Reading a minibinder's interface with a PD(D/E)XK endonuclease domain

The most distinctive residue of this site is a lysine on a target loop, surrounded by aspartates from a 64-residue minibinder. The target is a PD(D/E)XK endonuclease domain-containing protein from Bacteroidota, possibly just one domain of it. All structures and binding effects here are computed estimates, unchecked by experiment.

Target sequence: MNNQFPNEHLYFGKAGHLFVMSEFLLRGWNVAIPEVDVGDDIFVVKDFNGELVRVQVKTSKAIYLKNGGYTAQFKLSLKQLRDSIKEVSYVLVVREIENWNQPIIIDQETLLGLYENQSSGSEYKDNLTLRLTFKNGKVTNKQIDLTEYQNNFEDFIIF

Starting binder: MKITVDPFYDDDDELASALVAIDDGDDDDEDKVITIYFDKDEDKLDVFITNVDTDDSTSFTIKL

This is the structural model for those sequences.
């Protein structure tokens, strides 16, 4: 699909940000955009106790497969993934034809373990390329089943 | 035949890679995707062709 207007990828990324912020609001977490723009980071805050989580949102478009389902690719920084001090939770969302899919939520430590111990994703220079396939009710990367992370807000239960 | 291209940009909004899918209309063919990385420092393209169902991949480099 050709771009429909200038800088479309920037608007697409922001749309994904807003969708994810809306999903957190529905689950009782307050949301904020940091004043210093260092990428796709948003802050989600549990107002009850002040707990703050840095969230990095990655967006991609669905590429539909001939044999059913779709695939989508994400680029993640290996520098960020290995940063044990400024950890994030990753939220990966895919734009289907008329909607965003159910987000994939994976904390940084878990994703690093999938990469280092199970060879999830593919390294290219300083980035991890993560291509997810959504088919038959499952989410996979390289035969690794990631379905448990789909729509899994368990780390954000406010009770 | 349909060709879908999903571009990816780096932090400087410069094109860094693309995912390409080709649907030739033949349902018996396996689904394949092509990932193209644009290496501006080396003036090259690194191309990976991946079978979506098996995750088998081949790669080659095109010097620009």
């Amino acid at each position: 699909m050709n771009n429909q207007f200038p800088n479309e990828h920037l608007y697409f990324g922001k749309a994904g940000h807003l969708f994810v912020m809306s999903e957190f609001l529905l689950r009782g977490w307050n949301v904020a955009i940091p004043e210093v723009d260092v990428g796709d980071d948003i802050f989600v805050v549990k107002d009850f106790n002040g707990e703050l989580v840095r969230v990095q949102v990655k967006t991609s478009k669905a590429i539909y497969l001939k044999n059913g389902g779709y695939t989508a690719q994400f680029k993640l920084s290996l520098k960020q993934l290995r940063d044990s001090i400024k950890e994030v939770s990753y939220v990966l969302v895919v734009r289907e034809i008329e909607n965003w899919n159910q987000p994939i939520i994976i904390d940084q430590e878990t994703l690093l373990g999938l990469y280092e111990n199970q060879s999830s994703g593919s390294e290219y220079k300083d980035n991890l390329t993560l291509r997810l396939t959504f088919k038959n009710g499952k989410v996979t990367n390289k035969q690794i089943d990631l379905t448990e992370y789909q729509n899994n807000f368990e780390d954000f239960i406010i009770f | 035949m349909k060709i879908t291209v999903d571009p990816f940009y780096d932090d400087d909004d410069e094109l860094a890679s693309a995912l390409v899918a080709i649907d030739d209309g033949d349902d018996d063919d396996e689904d394949k995707v092509i990932t193209i990385y644009f290496d501006k420092d080396e003036d090259k393209l690194d191309v990976f062709i991946t079978n979506v169902d098996t995750d088998d991949s081949t790669s080659f480099t095109i010097k620009l």

That lysine is K66. The binder also lies against target strand residues, including I63, Q73, Y124 and R131. Every substitution is in the binder, and each mutant is compared with the parent, the best design so far.

1. Q: How would L to A at position 19, D to Y at 23 and D to A at 24 change the interaction with the target?
A: They are predicted to weaken it greatly, so the parent stays. No reliable pose emerges. In the parent, strand residue L19 rests on target I63, Q73 and R131, while D23 lies against K66 and D24 forms a salt bridge with it. Lost bulk, lost charge or both may be responsible.

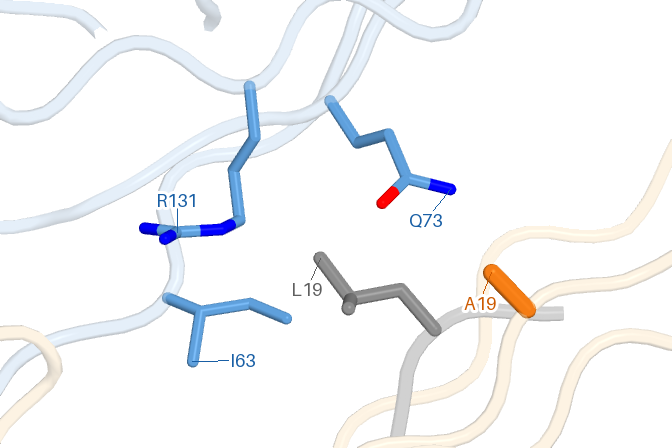
L to A at 19, overlaid on the parent's pose, with the old side chain gray, the new one orange and target I63, Q73 and R131 blue. The close-ups each come from a single predicted structure, whose polar contacts are dashed; a bond that most other predictions lack is treated as absent in the text.

2. Q: What do D to N at position 13, D to K at 27 and D to E at 29 do to the strength of the complex?
A: They strengthen it in the model, and this mutant becomes the parent. Loop residue 13, formerly against target L10, now hydrogen-bonds to N7 and H9, as suits an amide. Residue 29 moves its backbone hydrogen bond from target K66 to N67, and 27 remains peripheral. No single substitution can take the credit.

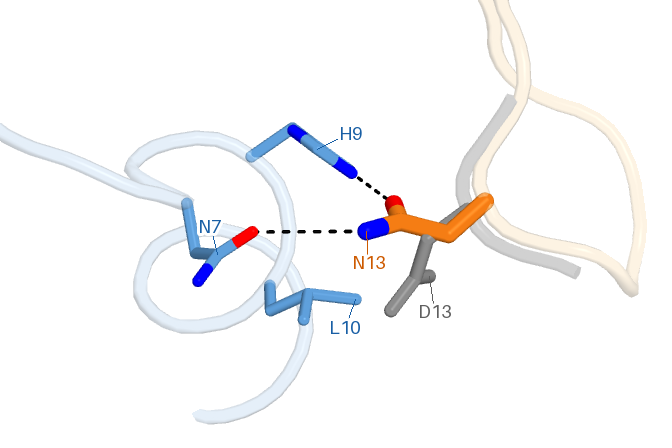
D to N at 13, with target N7, H9 and L10.

3. Q: Is the mutant with D to E at position 10, Y to F at 37 and D to A at 39 a weaker or stronger partner?
A: Much weaker, the prediction suggests, and it is dropped. Its placement is uncertain. Phenylalanine lacks the hydroxyl with which strand residue Y37 can bond to target T129, and alanine cannot replace D39's salt bridge to target K125. Either loss could matter; D10 only grazes the target.

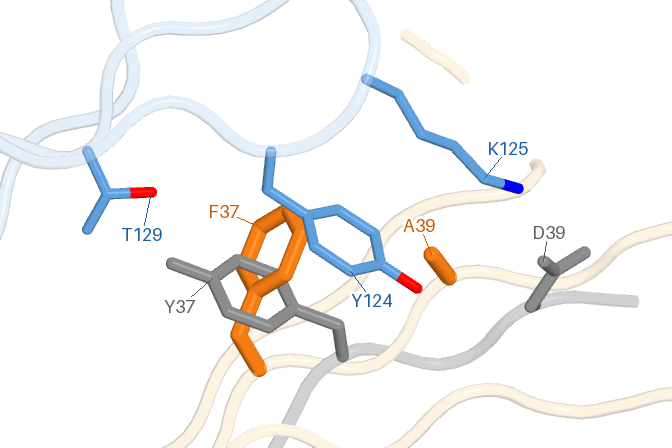
Y to F at 37 and D to A at 39, overlaid on the parent's pose, with target Y124, K125 and T129.

4. Q: How would Y to S at position 9, D to S at 39 and D to H at 46 change the binder's engagement?
A: Predicted engagement weakens sharply, and the parent stands. Strand residues 9 and 46 lose their hold, the first on target H9 and K75, the second on Y124. Binder S39 touches target K125 without a salt bridge. The pose also shifts, making blame hard to assign.

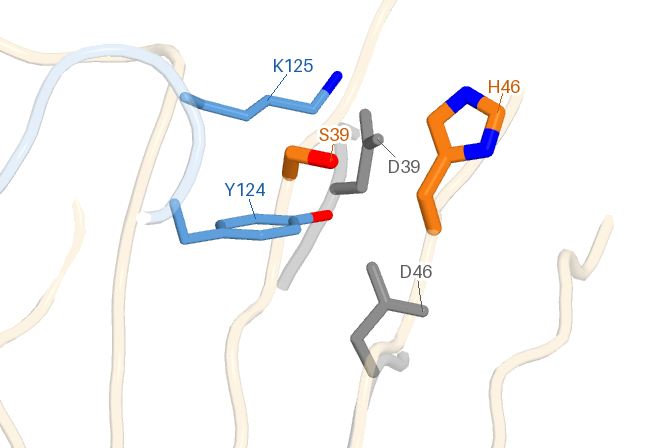
D to S at 39 and D to H at 46, with target Y124 and K125.

5. Q: True or false: D to S at position 46 would cost the binder some binding.
A: True in the model, so the aspartate stays. Serine still touches target Y124 but loses the hydrogen bond. The longer, charged aspartate is probably a better partner for the tyrosine hydroxyl.

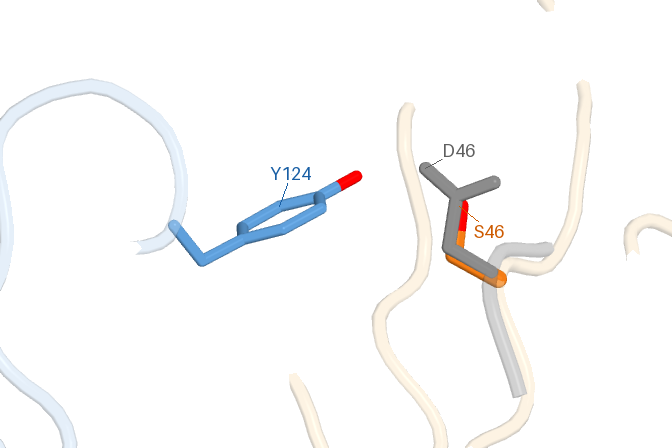
D to S at 46, with target Y124.

6. Q: After F to Q at position 8, does binding go down?
A: No, predicted binding goes up, giving a new parent. On the first strand, phenylalanine simply leans on target Q73. Glutamine keeps that contact, adds a hydrogen bond and reaches K75, suggesting that this polar patch prefers an amide. Binder D6 and A16 also gain contacts, although N13 loses its bond to target N7.

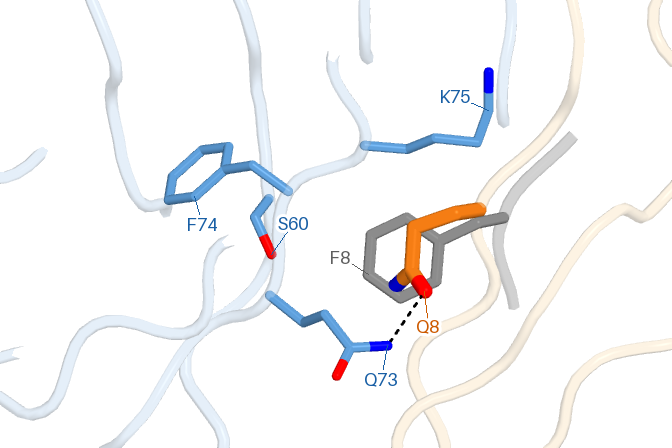
F to Q at 8, with target S60, Q73, F74 and K75.

7. Q: How would T to Q at position 4, S to Q at 17, A to G at 21 and E to D at 30 change the interaction?
A: They are expected to strengthen it, and all are carried forward. Strand residue 4 keeps target I63 and now touches Y64, hydrogen-bonding to its backbone. Residue 17 goes from brushing target Q73 to resting on K75, while 21 and 30 stay marginal. Glutamine's reach plausibly helps, but no substitution is tested alone.

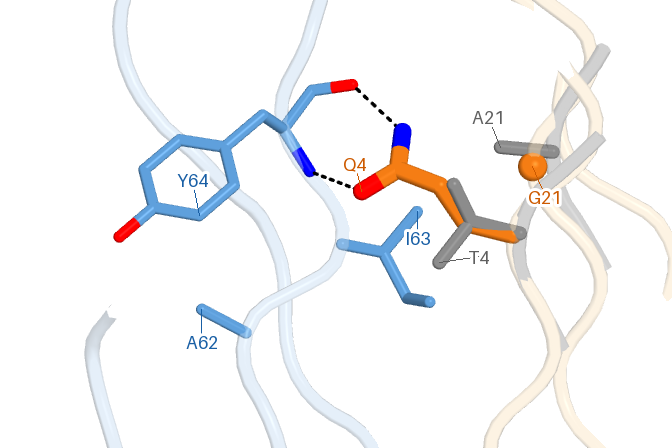
T to Q at 4 and A to G at 21, with target A62, I63 and Y64.

8. Q: What do D to S at position 10, D to E at 23 and D to N at 31 do to the strength of the complex?
A: They weaken it greatly in the model and are discarded. No dependable pose is found. In the parent, D23 touches target K66, and loop residue D31 nestles against L65 and K66 while hydrogen-bonding to K66 and N67. This region may be sensitive to length and charge, though peripheral residue 10 changes too.

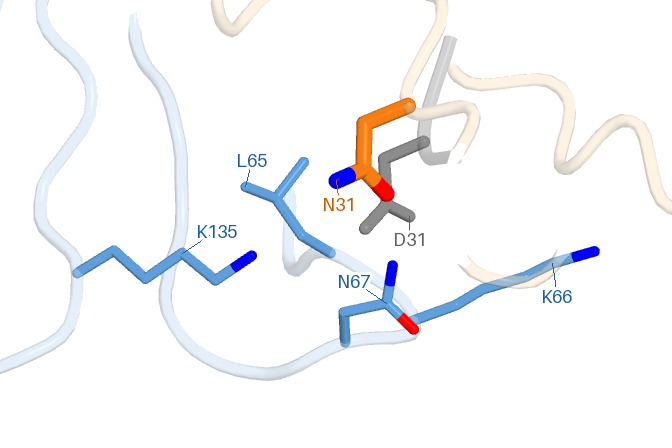
D to N at 31, with target L65, K66, N67 and K135.

9. Q: Is the mutant with D to E at position 6, D to Y at 10, A to L at 18 and D to S at 53 a weaker or stronger partner?
A: Far weaker, by prediction, so the parent remains. Strand residue 6 loses its hydrogen bonds to target S60 and K61, and loop residue 53 its salt bridge to K135. Binder L18 finds no lasting contact, and Q8 leaves target Q73. Binder Y10 now rests on target K75, apparently too little compensation.

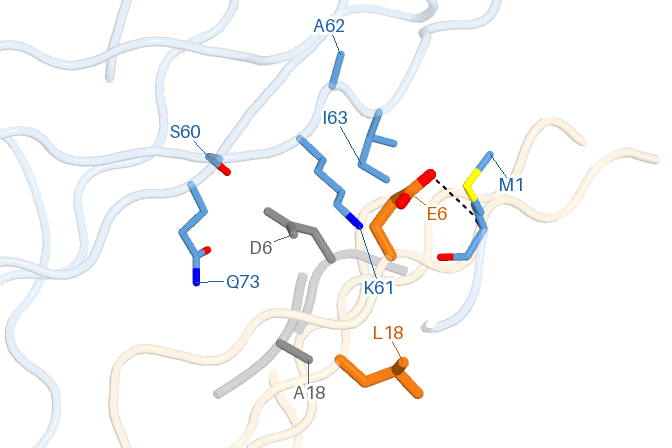
D to E at 6 and A to L at 18, with target residues including S60, K61, I63 and Q73.

10. Q: How would T to E at position 58 change the binder's engagement?
A: Predicted engagement is essentially unchanged, and the parent stays. Neither side chain on this last strand holds the target, so the added charge presumably has no partner.

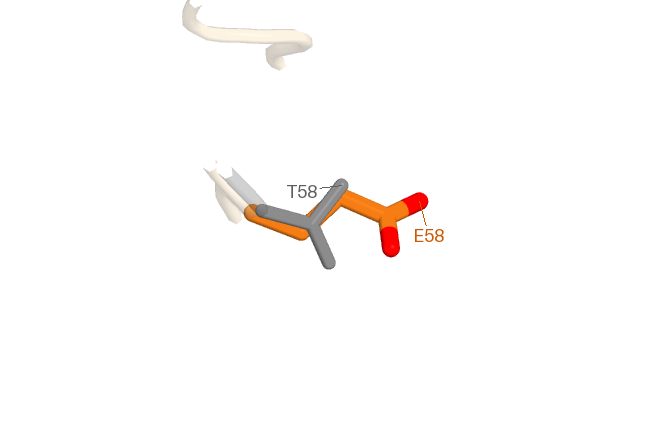
T to E at 58, with no target residue near enough to draw.

11. Q: True or false: D to N at position 28 would cost the binder some binding.
A: False; modelled binding is retained, though without a gain the substitution is not adopted. This loop position makes no persistent target contact with either residue.

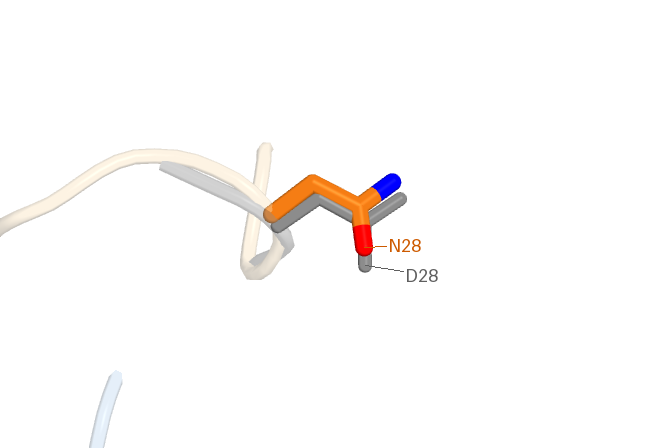
D to N at 28, with no target residue near enough to draw.

12. Q: After K to W at position 27, E to H at 29, D to V at 46 and T to Y at 54, does binding go down?
A: Yes, predicted binding falls steeply, and the mutant is dropped. It has no trustworthy pose. Valine cannot supply D46's hydrogen bond to target Y124, echoing mutant 5. The new rings might also crowd the loops near target K66, N67 and Q143.

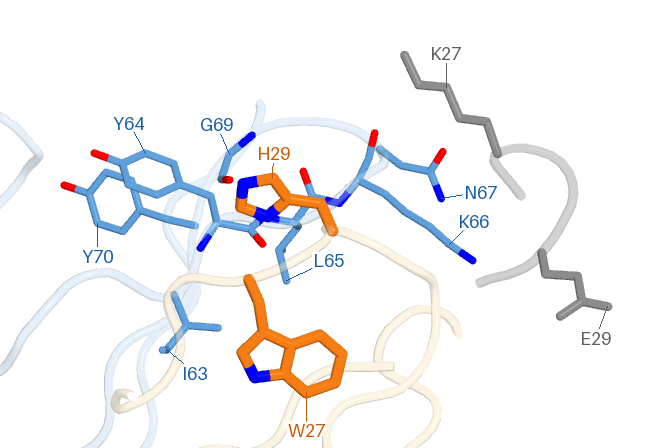
E to H at 29 and K to W at 27, overlaid on the parent's pose, with target residues including L65, K66 and N67.

13. Q: How would D to N at position 26 change the interaction?
A: It likely wouldn't, according to the model, and the parent stands. This loop residue bonds to target K66 through its own backbone, which asparagine does too.

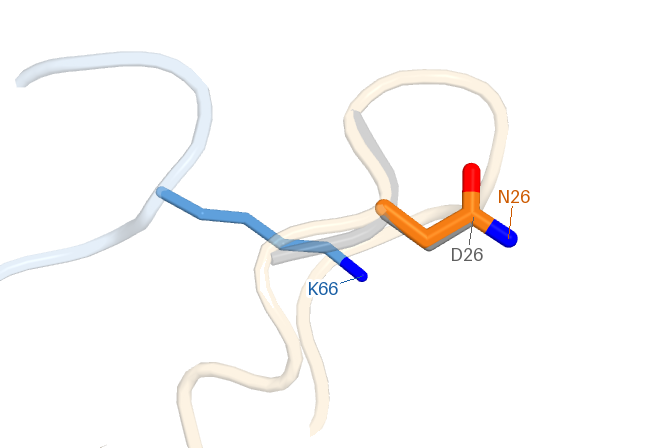
D to N at 26, with target K66.

14. Q: What do P to F at position 7, D to N at 26 and D to K at 43 do to the strength of the complex?
A: Nothing notable is predicted, and none is kept. Strand positions 7 and 43 make no stable target contact before or after, and residue 26 keeps its backbone bond to target K66.

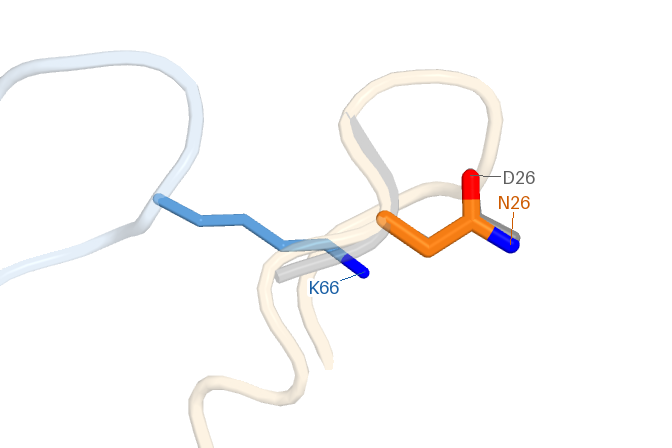
D to N at 26 in this mutant, with target K66.

15. Q: Is the mutant with P to F at position 7, D to N at 26 and T to E at 58 a weaker or stronger partner?
A: Apparently neither in the model, so the parent remains. The substituted positions behave as before. Binder D41 gains a salt bridge to target K125 while Y9 loses its backbone bond to K75, perhaps an even trade.

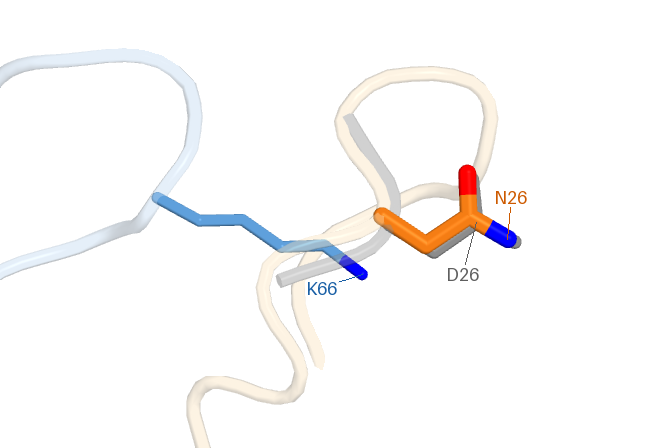
D to N at 26, shown beside target K66.

16. Q: How would P to F at position 7, alone, change the binder's engagement?
A: Computed engagement stays about the same, and proline is retained. The ring only skims target N2, where proline has no regular contact. Binder Y9 again loses its bond to target K75, without evident cost.

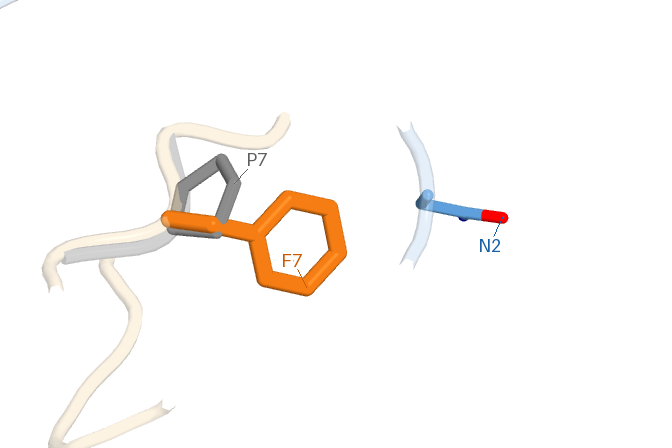
P to F at 7, with target N2.

17. Q: True or false: D to E at position 41 would cost the binder some binding.
A: False; predicted binding holds level, and the parent stays. Neither acid at this loop position engages the target consistently, so extra length seems to add nothing.

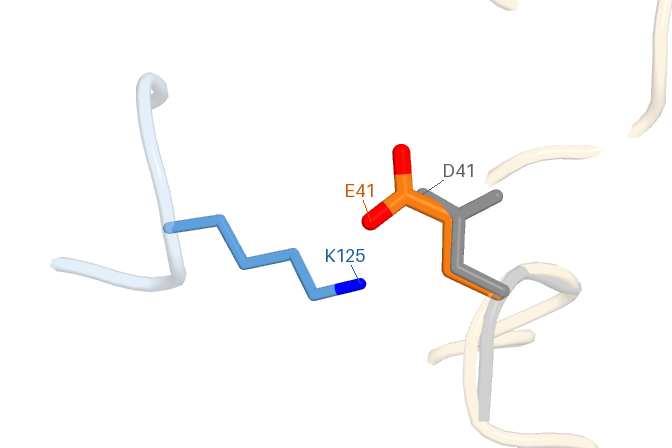
D to E at 41, with target K125.

18. Q: After V to I at position 5, N to H at 13, Q to M at 17 and K to P at 32, does binding go down?
A: Yes, heavily in the prediction, and the mutant is set aside. Residue 13 lets go of target H9 and L10, residue 17 of K75, and Q8 loses a hydrogen bond to Q73. Residue 5 still just grazes target I63. Proline at 32, out of contact, might distort its strand.

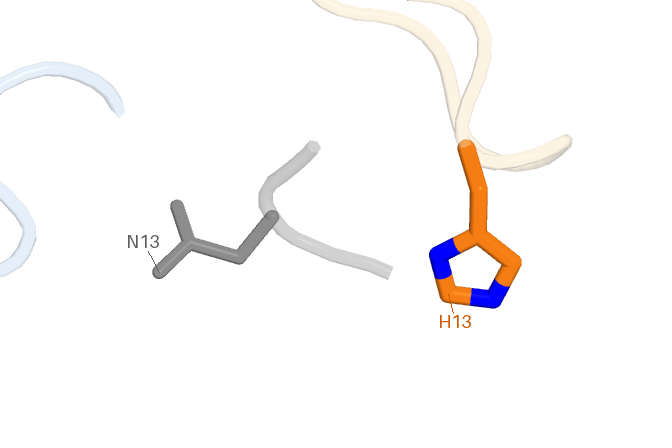
N to H at 13, with the parent overlaid on the new pose and no target residue near enough to draw.

The best design overall is mutant 7, which also carries the substitutions of mutants 2 and 6. It is predicted to bind far better than the start, with a confidently modelled interface.

Final binder: MKIQVDPQYDDDNELAQALVGIDDGDKDEDDKVITIYFDKDEDKLDVFITNVDTDDSTSFTIKL

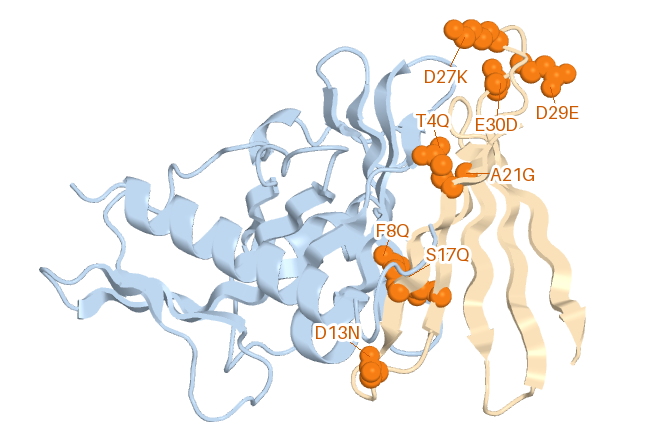
The final complex, with the target pale blue, the binder pale orange and side chains that differ from the start as orange spheres.

The predictions favor a largely polar binder. The clearest evidence, from single substitutions, supports glutamine at binder position 8 for target Q73 and aspartate at 46 for target Y124. Grouped substitutions suggest amides at 4, 13 and 17, facing target Y64, H9 and K75 respectively.

More tentatively, they favor keeping binder L19 as a hydrophobic contact on target I63, Y37 bonded to T129, and D6 bonded to S60. Acids suit the target's lysines: binder D23, D24 and D31 around K66, D39 at K125, and D53 at K135.

Binder positions 7, 26, 28, 41, 43 and 58 tolerate the substitutions tried, without predicted gain. The changes to avoid are those that strip away the side-chain hydrogen bonds and salt bridges above or shrink L19, and even conservative swaps at 6, 23 and 31 deserve caution.